Researcher: The target is a lipocalin-like domain-containing protein from Flavobacteriaceae, possibly just one domain: MKKILLKINLLTLLTLVISCTENDDNSSNVDLIIGKWEYSTQYENDIQFTQNDCQPSTIEFTSNGNRTDKYYDQNLANECVLVDNVNLTWTKINNNTYQFNQNGDIYTENVTFENGNNKLILESSDDDGNGNVIIYKFVYNRIN

The starting design is an 86-residue minibinder: MKPVEFEIRVNEADIPPGVLEAAKRAVEERPDKYEEALLVDYSPELNAVMLFLKLKGSKGRFYDVYVVQIEDGRVLVRKERRIRLG

The two are predicted to dock like this:
């Protein structure tokens, strides 16, 4: 567990440093969703709560159509660790709808930008396992 | 009937067979609700594992978090919360 967390952190830091660019030269053609976003809060049928007290989970969208999700949570020893690190692809379908593909599992979410395009809201609906519809909203703040 | 897909995301060799069997049984006892199970942590101190169980038919990445613990030969299964991975 500690070995895996250290290795993941080292690889993440190296990738970020090597791959990062601070230039905004292409801003006129850039989808507003592109960038890195950190989890803030969520709603289920308008009831607000948060997942945990660890570092915020992140979503990074890149212009080549890649999405990278990183999820942090407390393990059984109450240590915050990287639990999940997945790659998806994304495509904008229309102004409010994005399509995602995770290893052939294709779904769409409604997307809203707020607070001067510094807040991302992902909305979808799903079954709660008992036949009731739950409307999920996940709120992210832009980081860099 | 489709069995729940079970994936281990830690070193399986670190998990005692009895704890691993208890985790698999807890998942198998809930086949109508879940389609996927991720074993994401093991605590030797607690003799427990943490599972993320994906709701059947979910198009998002929504999971229920379970803890399965063996204490004094008893299997304790606790549902903690619902999360979205990513």
């Amino acid at each position: 567990m500690k070995k895996i967390l250290l290795k993941i952190n080292l690889l993440t830091l190296l990738t970020l440093v090597i791959s990062c660019t601070e230039n905004d030269d292409n801003s006129s053609n850039v989808d507003l969703i592109i960038g890195k976003w950190e989890y803030s809060t969520q709603y289920e049928n308008d009831i607000q709560f948060t997942q945990n007290d660890c570092q915020p989970s992140t979503i990074e969208f890149t212009s080549n159509g890649n999405r990278t999700d990183k999820y942090y949570d407390q393990n059984l020893a109450n240590e915050c660790v990287l639990v999940d690190n997945v790659n998806l692809t994304w495509t904008k379908i229309n102004n409010n709808t994005y399509q995602f593909n995770q290893n052939g599992d294709i779904y769409t979410e409604n997307v809203t930008f707020e607070n001067g395009n510094n807040k991302l809201i992902l909305e979808s609906s799903d079954d709660d396992g008992n036949g009731n519809v739950i409307i999920y909203k996940f709120v992210y703040n832009r980081i860099n | 009937m489709k069995p729940v897909e079970f994936e281990i995301r830690v070193n399986e060799a670190d998990i005692p067979p009895g704890v691993l069997e208890a985790a698999k049984r807890a998942v198998e006892e809930r086949p109508d609700k879940y389609e996927e199970a991720l074993l994401v942590d093991y605590s030797p101190e607690l003799n427990a594992v943490m599972l993320f169980l994906k709701l059947k038919g979910s198009k998002g990445r929504f999971y229920d978090v379970y803890v399965v613990q063996i204490e004094d030969g008893r299997v304790l299964v606790r549902k903690e919360r619902r999360i979205r991975l990513g």

Where do they meet?

Modeller: Mainly on the target's strands, where aromatic Y71, Y136 and F138 lie among acidic D69, D73, D84 and E109, and at a loop bearing L76. The structures are models, so every effect on binding is a prediction, not a measurement.

Researcher: What does D41Y do in the binder's second strand?

Modeller: It is predicted to diminish binding sharply. D41 rests against target N75 and L76 and hydrogen-bonds to the L76 backbone. With tyrosine there is no reliable pose, perhaps because the ring cannot fit against that loop.

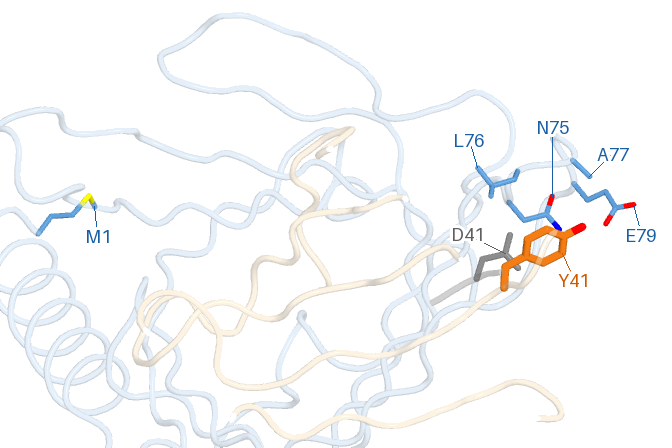
D41Y near target N75, L76 and A77, with the old side chain gray, the new one orange and target residues blue. The close-ups each come from a single predicted structure, whose polar contacts are dashed; the discussion ignores those that don't recur across predictions.

Researcher: And F62R/G86S?

Modeller: Predicted binding is about unchanged. F62, in strand 4, lies against target D126, Y136 and F138. Arginine keeps Y136, trading the F138 contact for a salt bridge to D126 and a hydrogen bond to S124. At the binder's tail, serine touches target D69 but loses glycine's backbone bond to Y140. These exchanges may cancel, and the start remains the incumbent.

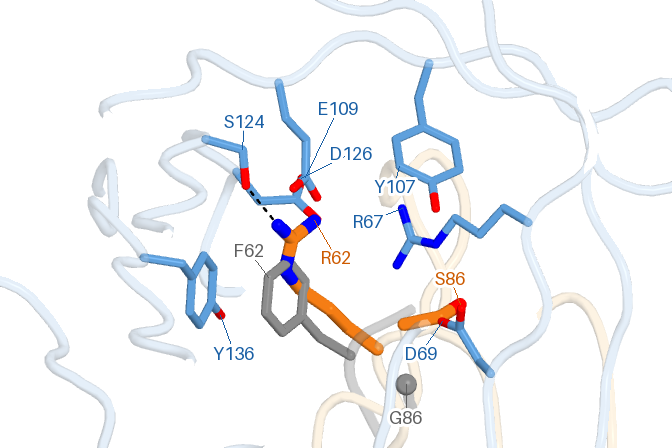
F62R/G86S with target residues including D69, S124, D126 and Y136.

Researcher: What about A48Y/G57K?

Modeller: That is a large predicted loss. A48 in strand 3 only grazes target L76, as the loop residue G57 does target D126. No dependable pose emerges with the larger residues. Crowding is plausible, but either could be responsible.

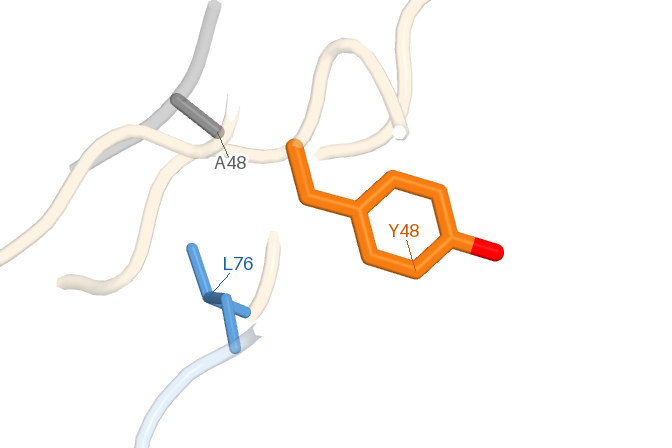
A48Y beside target L76.

Researcher: How does L46A/R81Y fare?

Modeller: It comes out far behind in the prediction, with no trustworthy pose. The binder's L46 loop had touched target L76, and R81 in strand 5 had paired with target D73. The design removes both hydrophobic surface and a complementary charge, so their costs cannot be separated.

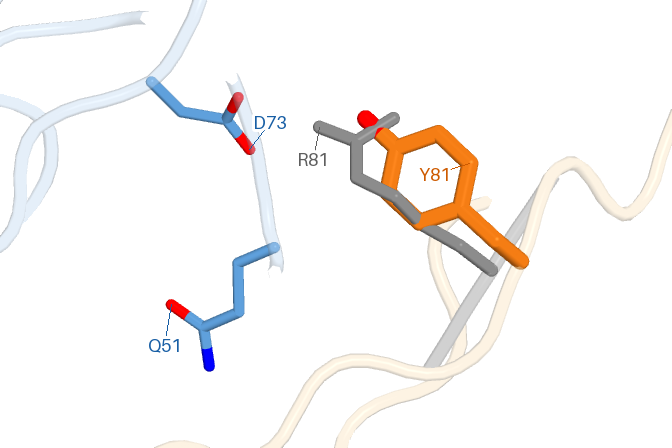
R81Y, overlaid on the earlier pose, near target Q51 and D73.

Researcher: And D41H/L46F?

Modeller: The pair is predicted to diminish binding greatly, and the pose is uncertain. Both replacements put rings where the binder meets target L76. As with D41Y, bulk at 41 may be the trouble, though phenylalanine could contribute.

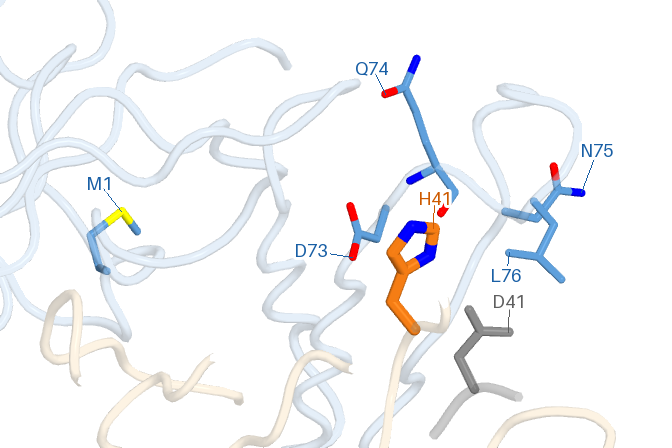
D41H near target Q74, N75 and L76.

Researcher: What happens with R9P, in a binder loop?

Modeller: It comes out level in the prediction. Proline gives up the salt bridge to target D84 and makes no lasting contact. That bridge seems dispensable here, perhaps because binder R61 also pairs with that aspartate.

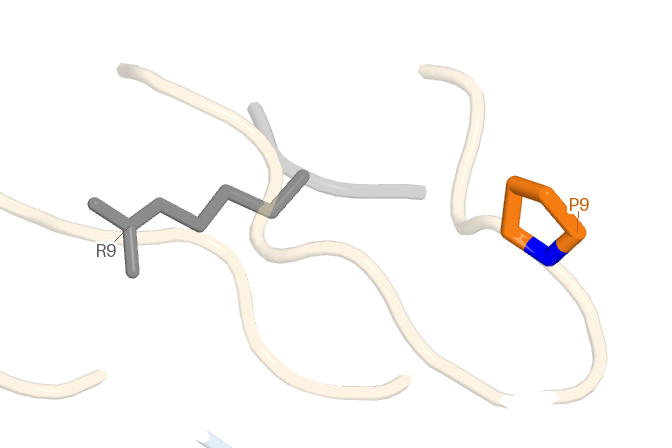
R9P, with the old binder overlaid on the new pose and no target residue close enough to draw.

Researcher: And G86M at the binder's tail?

Modeller: There is no appreciable predicted change. Methionine reaches target D69, but the backbone bond to target Y140 goes, as does binder L85's contact with target D84. The terminus appears to accept bulk without profiting.

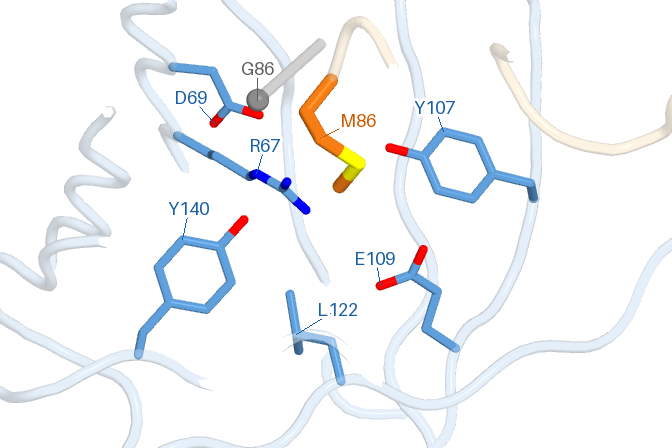
G86M near target R67, D69 and Y140.

Researcher: What of Y42P/F52I?

Modeller: Predicted binding holds roughly steady. In strand 2, position 42 loses its faint contact with target L76, while in strand 3, isoleucine scarcely reaches the target V83 that phenylalanine covered. The pose shifts, and new links may compensate: binder R61 to target E109, and the binder's R82 backbone to target Q51.

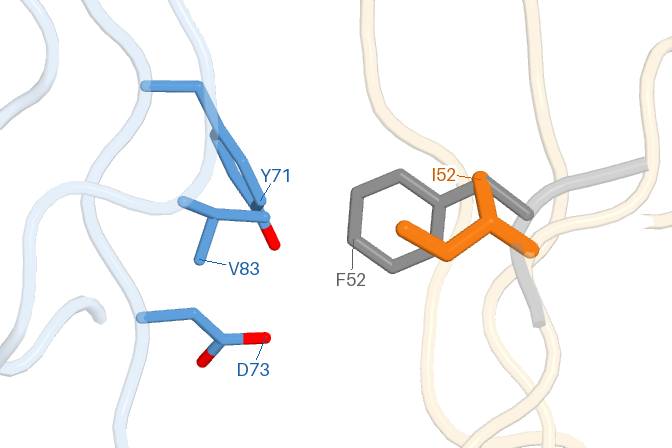
F52I near target Y71, D73 and V83.

Researcher: And Y42Q/F62Y?

Modeller: The prediction is essentially a tie. Glutamine, like the old tyrosine, only brushes target L76. Y62 keeps target Y136 and F138 and adds a hydrogen bond to S124, but binder L46 leaves target L76, and binder S58 loses its bond to target D126.

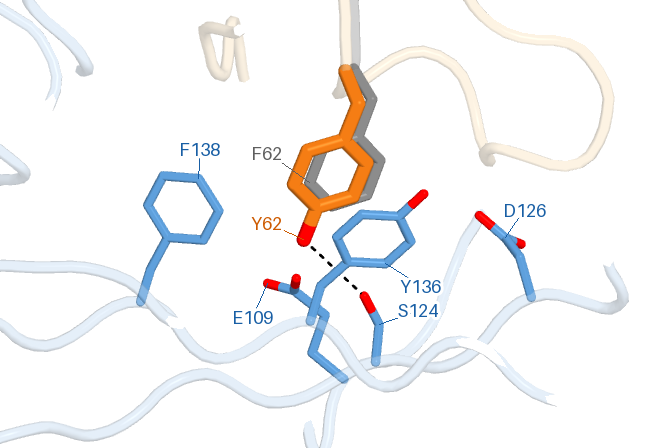
F62Y near target S124, Y136 and F138.

Researcher: How about S43K/R82Q?

Modeller: That is a predicted loss. Lysine in strand 2 still meets target L76, while glutamine in strand 5 loses arginine's light contacts, including acidic target E44 and D128. The pose moves and binder F62 leaves target F138. Either bulk at 43 or lost charge at 82 could be the cause.

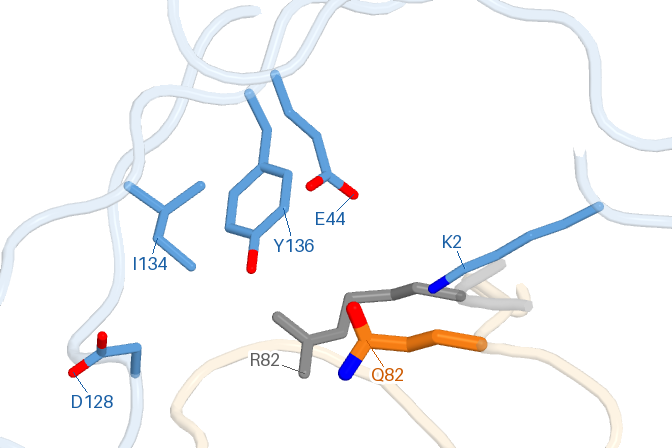
R82Q near target E44, D128 and Y136.

Researcher: What does I83V do in the binder's fifth strand?

Modeller: It is predicted to boost binding and becomes the incumbent. Valine sits on target Y71 as isoleucine did, but the pose shifts. Binder F52 now reaches target D73, while binder D41 and L46 stop packing against target L76. The shorter side chain may let the binder settle differently, though the contacts do not clearly explain the gain.

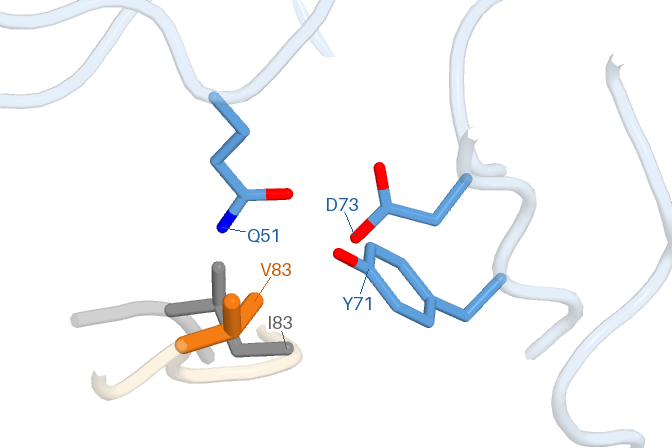
I83V near target Q51, Y71 and D73.

Researcher: With that incumbent, what about R9L/R84Q?

Modeller: It comes out behind in the prediction. Leucine loses R9's bridge to target D84 and its bond to the target V83 backbone. Glutamine in strand 5 keeps target F138 but loses the E109 salt bridge and the Q51, S124 and Y136 contacts. Since R9P was tolerated earlier, position 84 is the likelier cause, though it is not isolated.

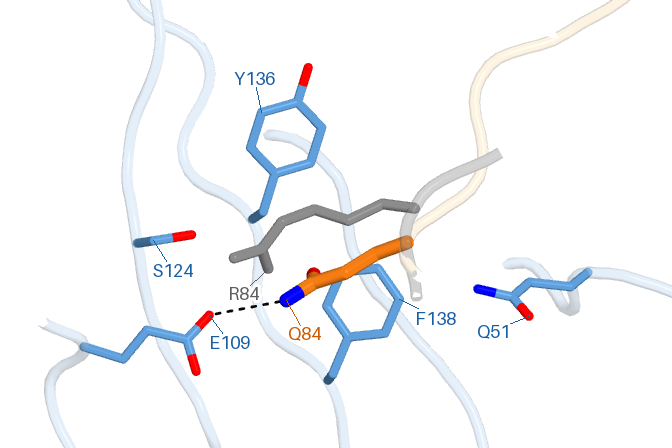
R84Q near target E109, S124 and F138.

Researcher: And M50A/G86Q?

Modeller: The design is predicted to diminish binding. M50 in strand 3 spans target N75 and L76, whereas alanine reaches only L76. Q86 swaps the backbone bond to target Y140 for contact with D69 and a bond to Y107, and the pose shifts. Earlier tolerance at 86 points tentatively to the missing methionine.

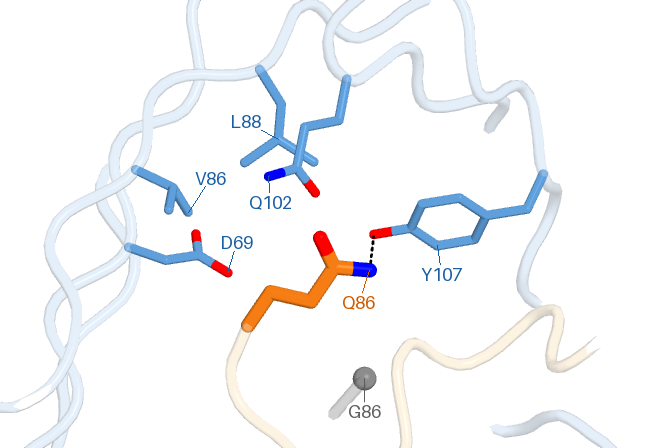
G86Q near target D69 and Y107, with the old binder overlaid on the new pose.

Researcher: What about Y66W/R84K?

Modeller: It is a predicted gain, and the new incumbent. Lysine keeps the bridge to target E109, the F138 contact and the backbone bond to Q51, while releasing S124 and Y136. Binder D41 packs against target L76 again, and binder R82 bonds to the target D127 backbone. Position 66 in strand 4 makes no persistent contact either way, so any effect of tryptophan is probably indirect. Neither replacement can take sole credit.

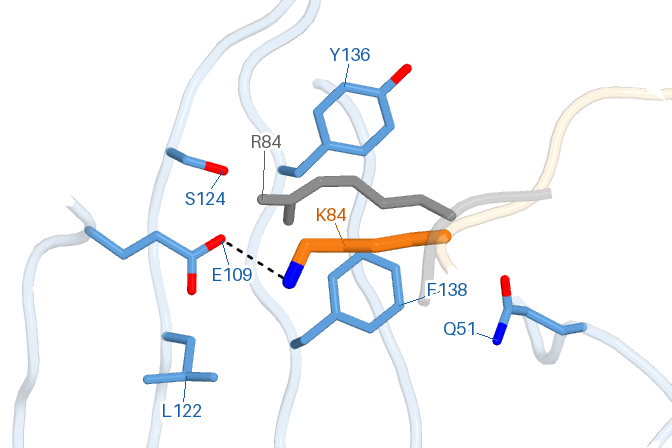
R84K near target Q51, E109 and F138.

Researcher: And R9Y/L85F?

Modeller: It draws level in the prediction, so the incumbent stays. Tyrosine loses the bridge to target D84, but keeps the backbone bond to target V83 and packs there too. In the binder's tail, phenylalanine retains target Y71 and exchanges D84 for D69, apparently an even trade overall.

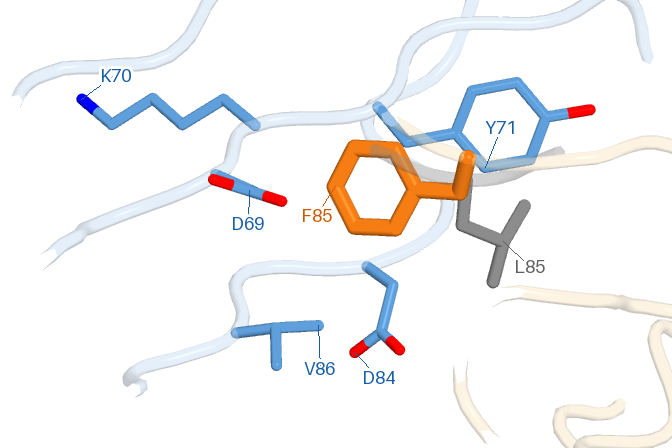
L85F near target D69, Y71 and D84.

Researcher: How does D41N/M50A do?

Modeller: It is a large predicted loss. Asparagine preserves aspartate's contacts with target N75 and L76, while alanine again lets go of N75. Elsewhere, binder V83 leaves target Y71 and binder R9 loses its backbone bond. Asparagine is close to aspartate in size, so charge may matter at 41 as well as bulk, although M50A clouds that inference.

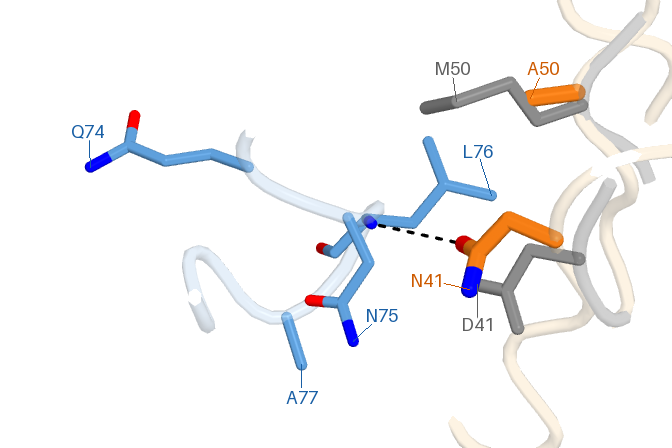
D41N/M50A near target N75 and L76.

Researcher: And S43P?

Modeller: It comes out well behind in the prediction. Proline touches target L76 as serine did, and binder R9 loses its bond to the target V83 backbone. That hardly explains so large a drop. Proline lacks a backbone NH and may distort this part of strand 2.

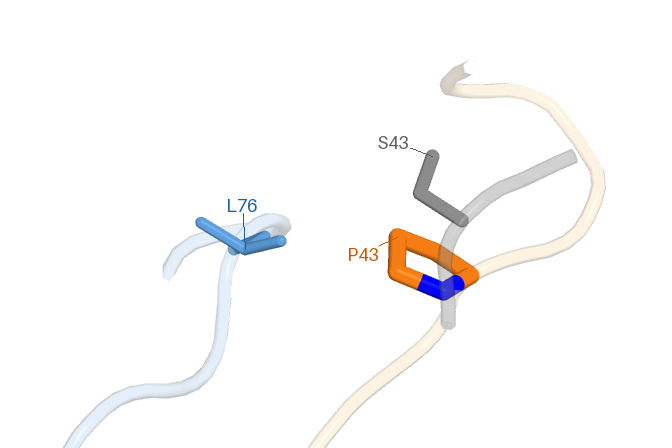
S43P beside target L76.

Researcher: What about V27A/P31R, in the binder's first helix?

Modeller: It comes out ahead in the prediction and becomes the incumbent. Neither position holds a contact with the target before or after, though binder F62 gains packing against target F138. Alanine and arginine both suit helices, so an effect through the fold is possible, but the contacts leave the cause open.

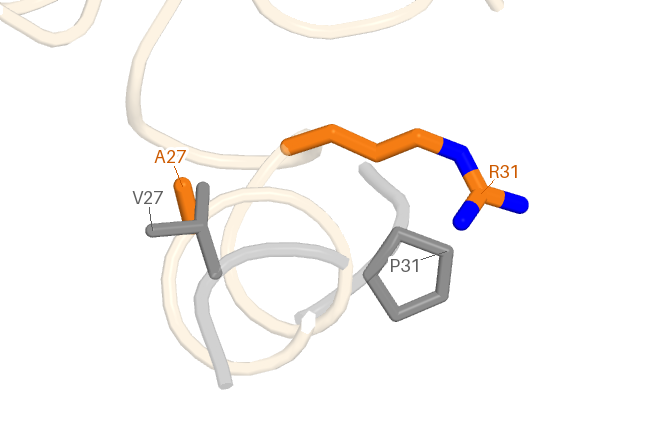
V27A/P31R, with no target residue close enough to draw.

Researcher: Which design is best overall?

Modeller: The one carrying V27A/P31R/Y66W/I83V/R84K. Its modelled interface is confident, and it comes out far ahead of the start in the prediction: MKPVEFEIRVNEADIPPGVLEAAKRAAEERRDKYEEALLVDYSPELNAVMLFLKLKGSKGRFYDVWVVQIEDGRVLVRKERRVKLG

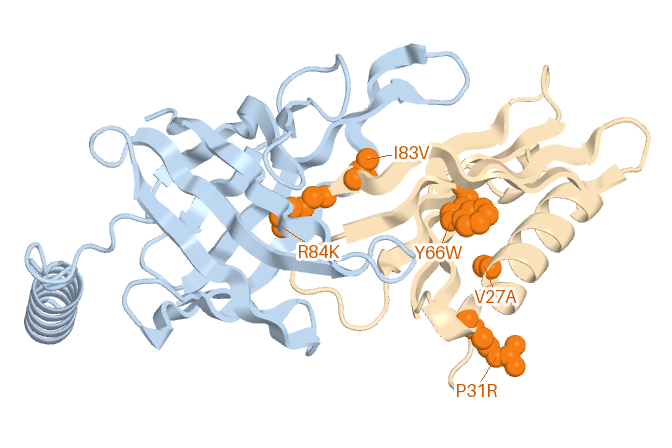
The final complex, with the target pale blue, the binder pale orange and side chains that differ from the start as orange spheres.

Researcher: So what does this target want from a binder?

Modeller: Against the target's N75 and L76 loop, the predictions favor binder D41, a small serine at 43 and a long methionine at 50. Over the target's strands, they favor valine rather than isoleucine at binder 83, facing Y71, and a positive side chain at binder 84, facing E109. Binder R61, R81 and R82 meet further target aspartates, while binder F52 and F62 cover hydrophobic patches, though those two tolerate some change, as do 9, 85 and 86. Helix-friendly residues at 27 and 31 and tryptophan at 66 may help indirectly.

The predictions argue against replacing D41 or putting proline at 43. Less certainly, since the evidence comes from pairs, they disfavor shortening M50, enlarging 48 and 57, and removing the charge at 81, 82 or 84.